The starting design is a 73-residue minibinder with three helices, the first two of which lie against its target, a phage-related protein. All structures and binding effects described here come from computation, and none has been measured.

Target sequence: MREILFYRTKSGECPVEDFLDTLDGKQAQKVAWEMQAVEELEQVPTTYLKKLVSTKNIWEIRVQVGNNIFRFLGFFNQGNFIVLTNGFQKKTQKTPKSEILLSEQRKQDYLERSHHE

Starting binder: QDPPLSESEQLDLAVELVKEFEPEVQRQFPNATWLQMFTAITMAMADGITASELRVRARAEIDALIERLRAAQ

This is the structural model for those sequences.
């Protein structure tokens, strides 16, 4: 069984939660359903969860609601935890490099703080 | 008296209720997630429910979530 956690900045802000707060109810419901599927399914289809090639082991949760495409980037941490670092609405064919770099920076910050605490 | 909410209106209210309950839940359980709270609140939804009724039932669902989080410690 997997568990999804959200990355928090040093000041306690939660970027994924801030993004989720911008969604309407139907979008939020679909995101919640797909996150639950990622936690509960023994094998998760690549249409929902996929490892991004040529990254520092960044993974992507993929959600579509009508014509709106949402993505949540994160990484697997010790055991069954998936730590989501950023969420965004996809406006282009490719996941923006800026979002990938941000996710990699937040992954490093998370791992450094867990080692020192 | 509140009119009945559509499913879409109930979901919109659920998003707002997560924001409302979040400080209380996360004060006690800093790792409690948006997903846990939203999922709990959607269990309060029902055909023909009003906003007032949904708020009352959502409070009960959040209380149940808190008890489950306590038991898991």
């Amino acid at each position: 069984m997997r568990e999804i956690l959200f990355y928090r900045t040093k000041s306690g802000e939660c970027p994924v939660e801030d993004f989720l707060d911008t969604l309407d109810g139907k979008q939020a419901q679909k995101v919640a359903w797909e996150m639950q599927a990622v936690e509960e399914l023994e094998q998760v289809p690549t249409t929902y969860l996929k490892k991004l090639v040529s990254t520092k082991n960044i993974w992507e949760i993929r959600v579509q609601v009508g014509n709106n495409i949402f993505r949540f980037l994160g990484f697997f941490n010790q055991g069954n935890f998936i730590v989501l670092t950023n969420g965004f609405q996809k406006k282009t064919q490719k996941t923006p490099k800026s979002e990938i770099l941000l996710s990699e920076q937040r992954k490093q910050d998370y791992l450094e703080r867990s080692h020192h605490e | 008296q509140d009119p009945p909410l559509s499913e879409s209106e109930q979901l919109d209210l659920a998003v707002e209720l997560v924001k409302e309950f979040e400080p209380e839940v996360q004060r006690q359980f800093p790792n409690a997630t948006w997903l846990q709270m939203f999922t709990a609140i959607t269990m309060a939804m029902a055909d023909g429910i009003t906003a007032s009724e949904l708020r009352v039932r959502a409070r009960a669902e959040i209380d149940a979530l808190i008890e489950r989080l306590r038991a898991a410690q």

From the binder's second helix, Trp34, Leu35 and Phe38 cover a largely nonpolar target patch that includes Phe6, Leu20, Ala28, Ala32 and Met35. Along the first helix, Leu11 and Asp12 sit by the target's Gly25, while Lys19, Glu22 and Gln26 face the area around the target's Asp21, Glu17 and Arg8. Each step makes one change in the parent, the best binder so far.

## Step 1: Asp63→Asn

Asp63, in the binder's third helix, has no consistent contact with the target. Changing it to asparagine is predicted to be very damaging, and the model no longer places the binder with confidence. The contacts do not explain this, and the change is dropped.

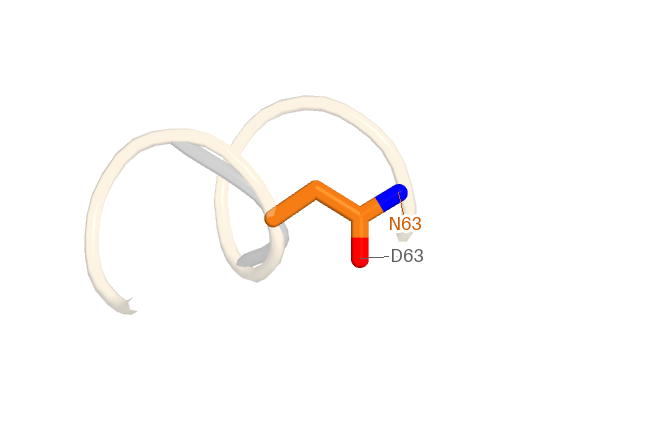
Asp63→Asn overlaid on the parent's pose, with the old side chain gray and the new one orange; target residues, blue in close-ups, are too distant to appear. Dashes in these pictures mark polar contacts in a single prediction; the text goes by what most predictions agree on, which may be fewer bonds.

## Step 2: Ser8→Trp

Ser8, early in the binder's first helix, only grazes the target's Lys26. With tryptophan there, the design is much less likely to bind, by the model, and is set aside. No reliable pose emerges, perhaps because the bulky ring is hard to accommodate at this edge of the interface.

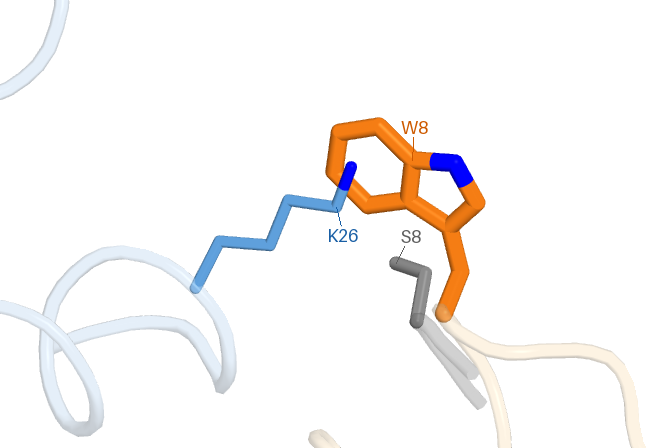
Ser8→Trp overlaid on the parent's pose, beside target Lys26.

## Step 3: Met37→Gln

Met37, in the binder's second helix, brushes the target's Glu17. Glutamine in its place is predicted to be highly advantageous, and this variant becomes the parent. Gln37 touches Glu17 just as lightly, but the backbone of binder Pro30 gains a hydrogen bond to target Arg8. A polar amide may suit this charged neighborhood better than methionine does, and may let the nearby binder loop settle against the target.

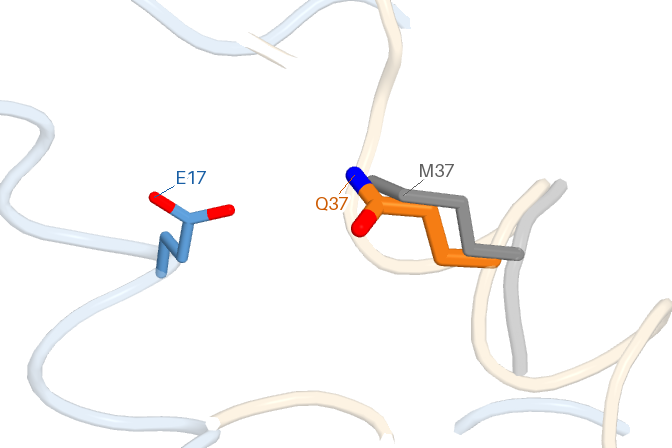
Met37→Gln beside target Glu17.

## Step 4: Ala32→Gln

Ala32 lies in the loop between the binder's first two helices, in faint contact with target Arg8. Predicted binding is sharply reduced by glutamine, so alanine stays. The variant has no dependable placement, possibly because a longer side chain disturbs the loop leading into Trp34.

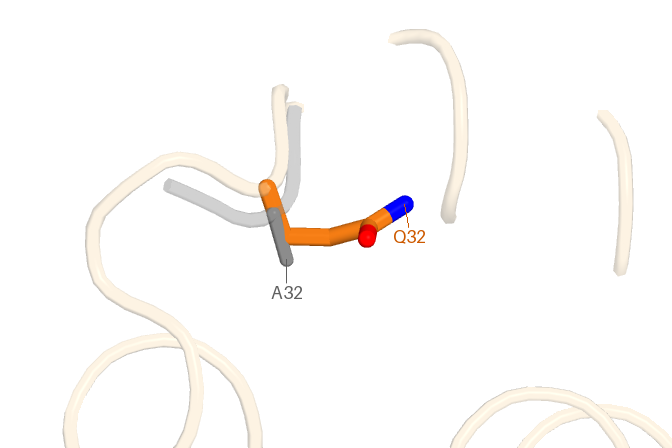
Ala32→Gln overlaid on the parent's pose, with no target residue near enough to draw.

## Step 5: Asp63→Asn

The change from step 1 recurs in the parent carrying Gln37, where Asp63 still has no regular partner on the target. It is again predicted to be very harmful and is discarded. The pose is uncertain, and the interface offers no explanation, though the charge might matter to the binder's own fold.

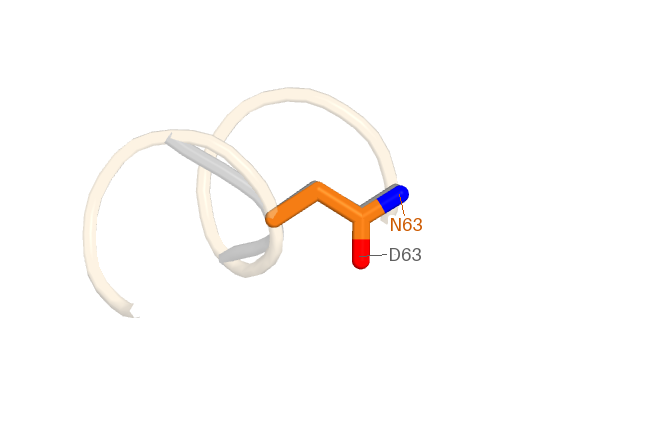
Asp63→Asn overlaid on the Gln37 parent's pose, with no target residue in range.

## Step 6: Val15→Ile

Val15, in the binder's first helix, lightly touches the target's Asp21, Leu23, Asp24, Gly25 and Ala28. Isoleucine is predicted to weaken binding greatly, and valine is retained. The model finds no convincing arrangement of the two chains. With so many target residues close by, there may be no room for even one more carbon.

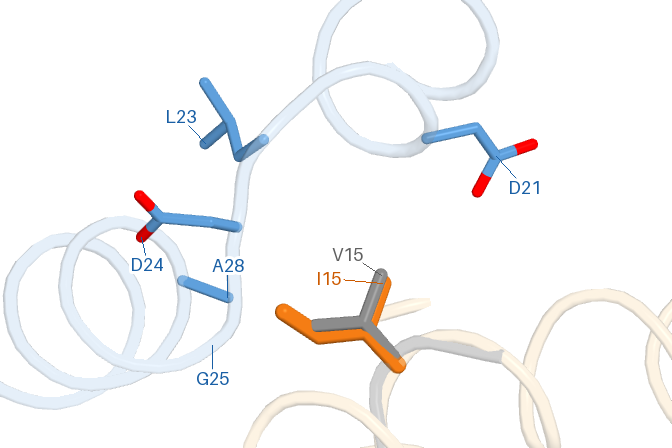
Val15→Ile overlaid on the parent's pose, among target Asp21, Leu23, Asp24, Gly25 and Ala28.

## Step 7: Trp34→Tyr

The binder's Trp34 rests against target Phe6, Leu20, Ala28 and Ala32. By the model, a tyrosine here makes the design far less likely to bind, and the parent stands. No trustworthy pose remains. Tyrosine is also aromatic, but its single ring probably cannot span the same nonpolar patch, and its hydroxyl may be costly to bury.

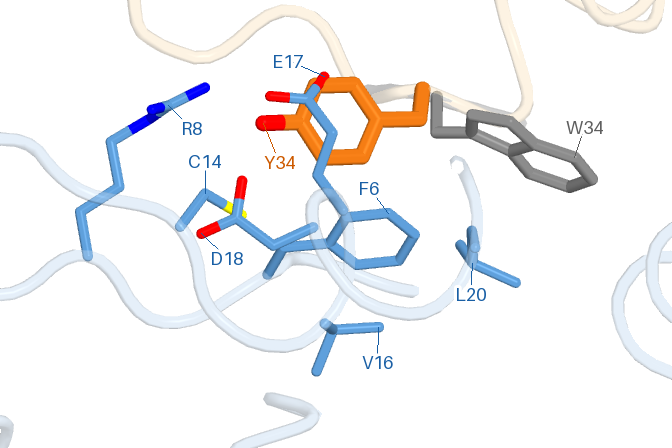
Trp34→Tyr overlaid on the parent's pose, with target residues including Phe6, Arg8, Glu17 and Leu20.

## Step 8: Leu11→Met

Leu11, in the binder's first helix, lies against target Gly25, Lys26 and Gln29. The change to methionine is predicted to be severely damaging and is not kept. The binder's position becomes uncertain. Since the two residues are similar in size and both nonpolar, leucine's branched, less flexible shape may be what counts.

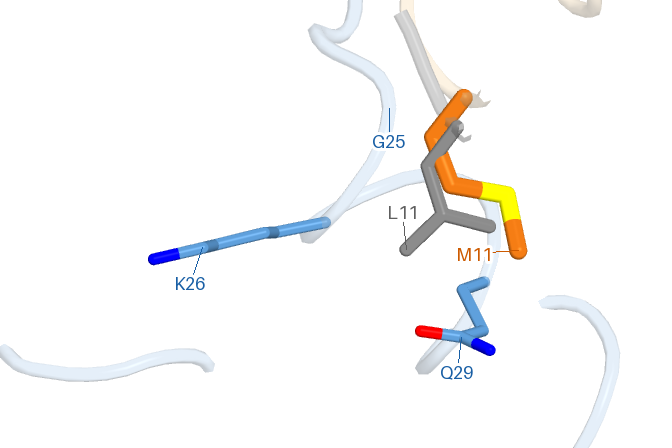
Leu11→Met beside target Gly25, Lys26 and Gln29.

## Step 9: Phe38→Tyr

The binder's Phe38 covers target Ala28, Gln29 and Ala32. Predicted binding is reduced with tyrosine, so phenylalanine remains. The new ring keeps those contacts and adds a hydrogen bond to the backbone of Gln29. That bond may not repay the cost of drawing a hydroxyl out of water, particularly against a helix whose backbone is already largely hydrogen bonded.

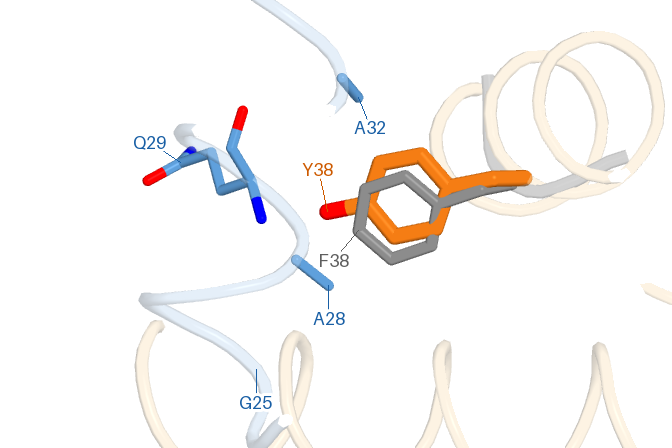
Phe38→Tyr with target Gly25, Ala28, Gln29 and Ala32.

## Step 10: Leu11→Phe

The binder's Leu11, still against target Gly25, Lys26 and Gln29, now becomes phenylalanine. This is predicted to weaken binding substantially, and leucine stays. The model cannot settle on a pose. Together with the methionine result, this suggests that the site depends on leucine's shape more than on nonpolar surface alone.

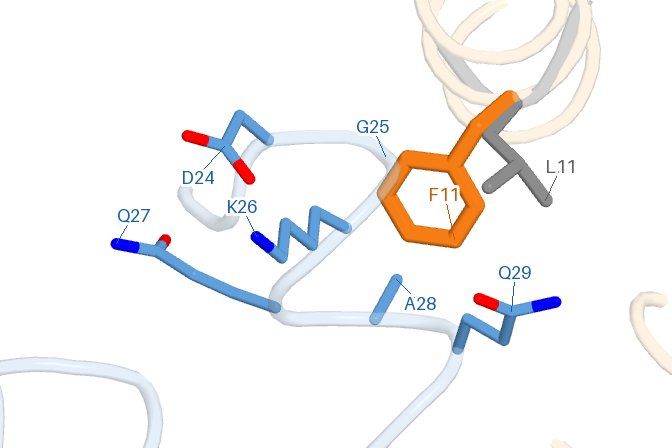
Leu11→Phe overlaid on the parent's pose, beside the target segment from Asp24 to Gln29.

## Step 11: Glu22→Arg

Glu22, in the binder's first helix, leans on target Glu17, with its negative charge close to those of both Glu17 and target Asp21. Predicted binding is greatly improved by arginine, and the variant becomes the parent, carrying Arg22 along with Gln37.

Arg22 still lies against Glu17 and now forms salt bridges with both acidic residues, while a hydrogen bond between binder Thr39 and target Gln36 is lost. The two target acids are about one helical turn apart, so a long, positively charged side chain can reach both. Turning repulsion into attraction probably outweighs the lost bond.

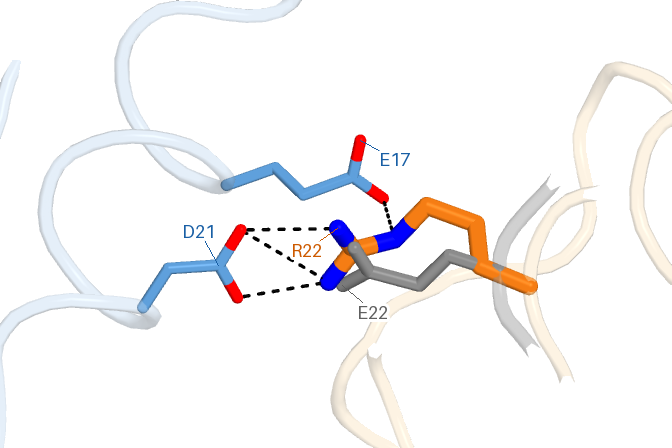
Glu22→Arg with target Glu17 and Asp21.

## Step 12: Val18→Ala

Val18 belongs to the binder's first helix but makes no sustained contact with the target. Alanine is predicted to be tolerated, with no clear gain, so the parent is kept. Ala18 likewise stays off the target, although binder Trp34 picks up a contact with target Val31. The extra bulk of valine seems to matter little here.

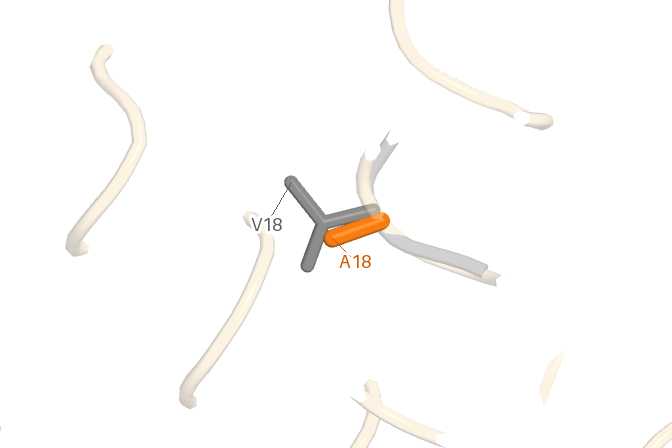
Val18→Ala, with no target residue close enough to show.

## Step 13: Asp12→Glu

The binder's Asp12 hydrogen bonds to the backbone of target Gly25 and sits near the like charge of target Asp24. With glutamate, predicted binding is essentially unchanged, and the change is not carried forward. Glu12 keeps the hydrogen bond and comes to rest against Asp24. The two negative charges remain neighbors, which may be why the added contact brings no benefit.

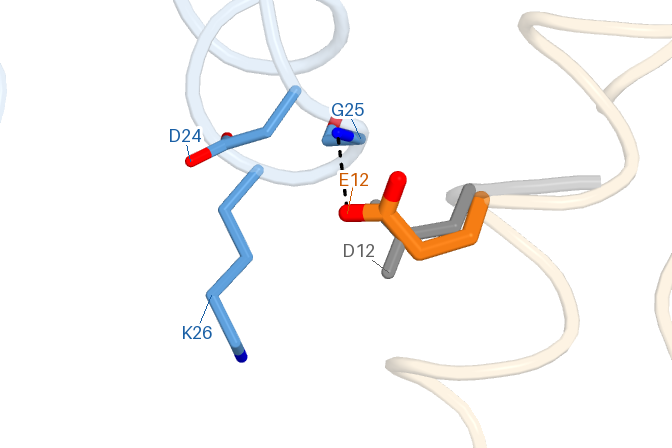
Asp12→Glu beside target Asp24, Gly25 and Lys26.

## Step 14: Phe38→Met

Methionine replaces the binder's Phe38, whose ring lies over target Ala28, Gln29 and Ala32. The change is predicted to be harmless, but it does not displace the parent. Met38 retains only the contact with Ala28, while binder Trp34 gains one with target Val31. Set beside the tyrosine result, this suggests that nonpolar character matters more here than an aromatic ring.

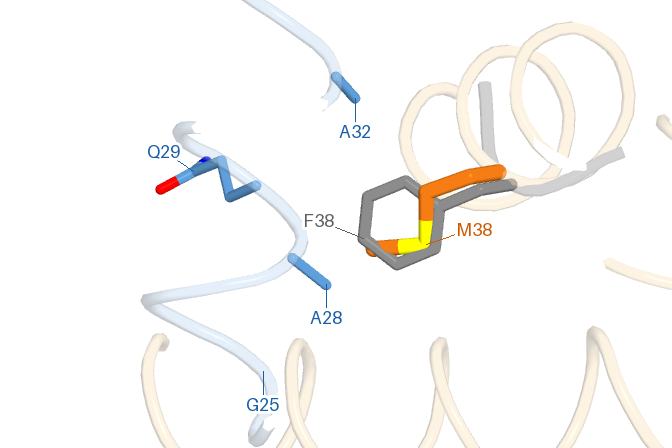
Phe38→Met with target Gly25, Ala28, Gln29 and Ala32.

## Step 15: Val15→Ala

In the current parent, Val15 skims the target's Leu23, Asp24, Gly25 and Ala28. Shortening it to alanine is predicted to be highly damaging, so valine is kept. Ala15 sits against Gly25, and the other light contacts disappear. As both a larger and a smaller side chain fare badly, valine may act as a closely fitted spacer between the chains.

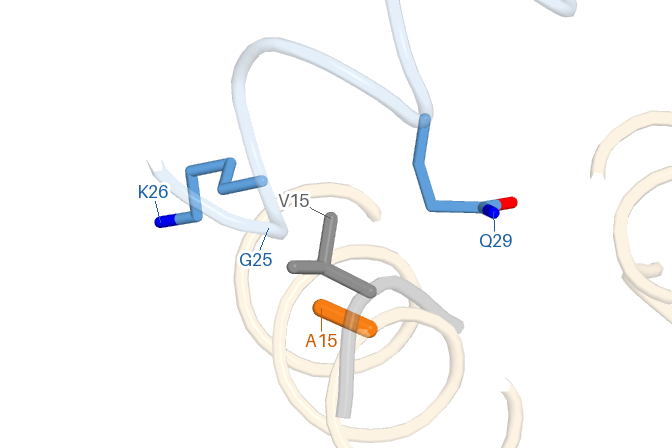
Val15→Ala, with the parent overlaid on the variant's pose, near target Gly25, Lys26 and Gln29.

## Step 16: Trp34→Asp

Aspartate takes the place of the binder's Trp34, which contacts target Phe6, Leu20, Ala28 and Ala32. The model rates this design far less likely to bind, and it is discarded. No well-defined complex is found. As with tyrosine, the loss of the broad indole ring is a likely cause, here compounded by a charge facing nonpolar surface.

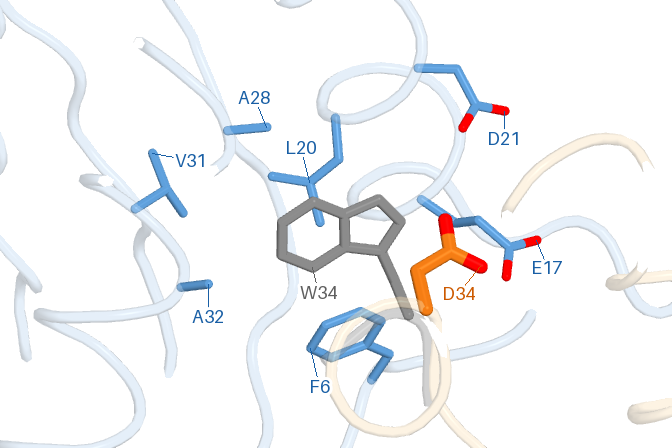
Trp34→Asp overlaid on the parent's pose, with target residues including Phe6, Leu20, Ala28 and Ala32.

## Step 17: Asp2→Glu

Asp2, in the loop at the binder's amino terminus, has no lasting contact with the target. Glutamate leaves predicted binding about the same, and the parent stands. Glu2 also finds no target partner, so preserving the charge at this outlying position probably alters little.

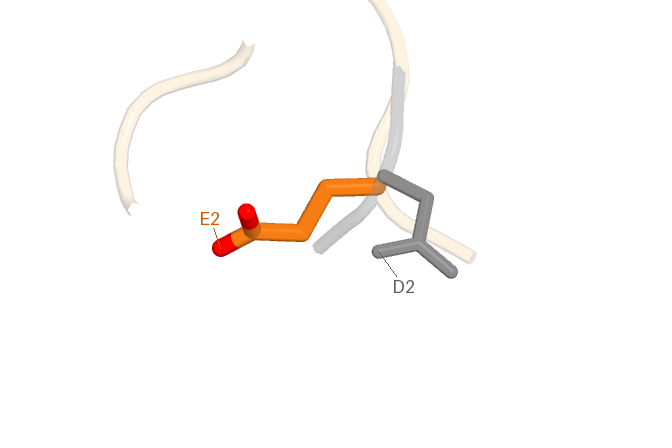
Asp2→Glu, with no target residue near enough to appear.

## What the target wants from a binder

The best design overall is the one from step 11, which combines Met37→Gln and Glu22→Arg. By the model, it is far more likely to bind than the starting design, and its interface is predicted with confidence.

Final binder: QDPPLSESEQLDLAVELVKEFRPEVQRQFPNATWLQQFTAITMAMADGITASELRVRARAEIDALIERLRAAQ

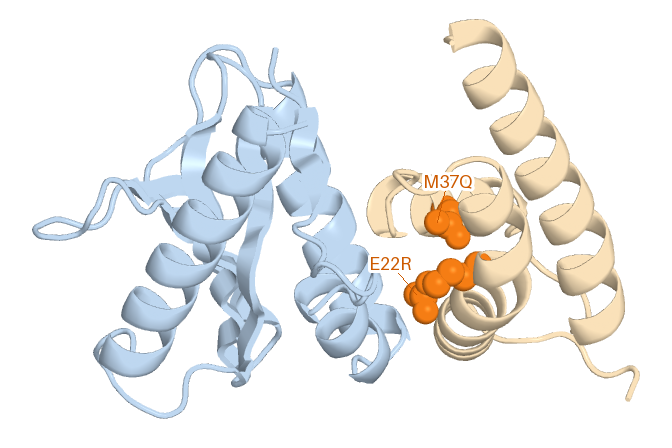
The final complex, with the target pale blue, the binder pale orange, and the side chains from Glu22→Arg and Met37→Gln as orange spheres.

The predictions favor a nonpolar face on the binder's second helix. Its anchor is Trp34, spread over target Phe6, Leu20, Ala28 and Ala32, and neither tyrosine nor aspartate substitutes for it. Binder Leu35 extends that face to target Met35 and Gln36, though no change tests it. Position 38 accepts phenylalanine or methionine, while tyrosine is disfavored despite its extra hydrogen bond.

On the first helix, the predictions favor a close fit around target Gly25, with leucine at binder position 11 and valine at 15, and either aspartate or glutamate at 12. Opposite the target's acidic Glu17 and Asp21, they favor a positive arginine at position 22, with a polar glutamine at 37 near Glu17. Hydrogen bonds from binder Gln26 to target Glu17, and from the binder's Pro30 backbone to target Arg8, complete this polar edge.

By the model, a binder should avoid a negative charge at position 22, reshaped side chains at 11 and 15, and added bulk such as tryptophan at 8 or glutamine at 32. The predictions also favor keeping Asp63, a reminder that a residue with little or no target contact is not always free to change.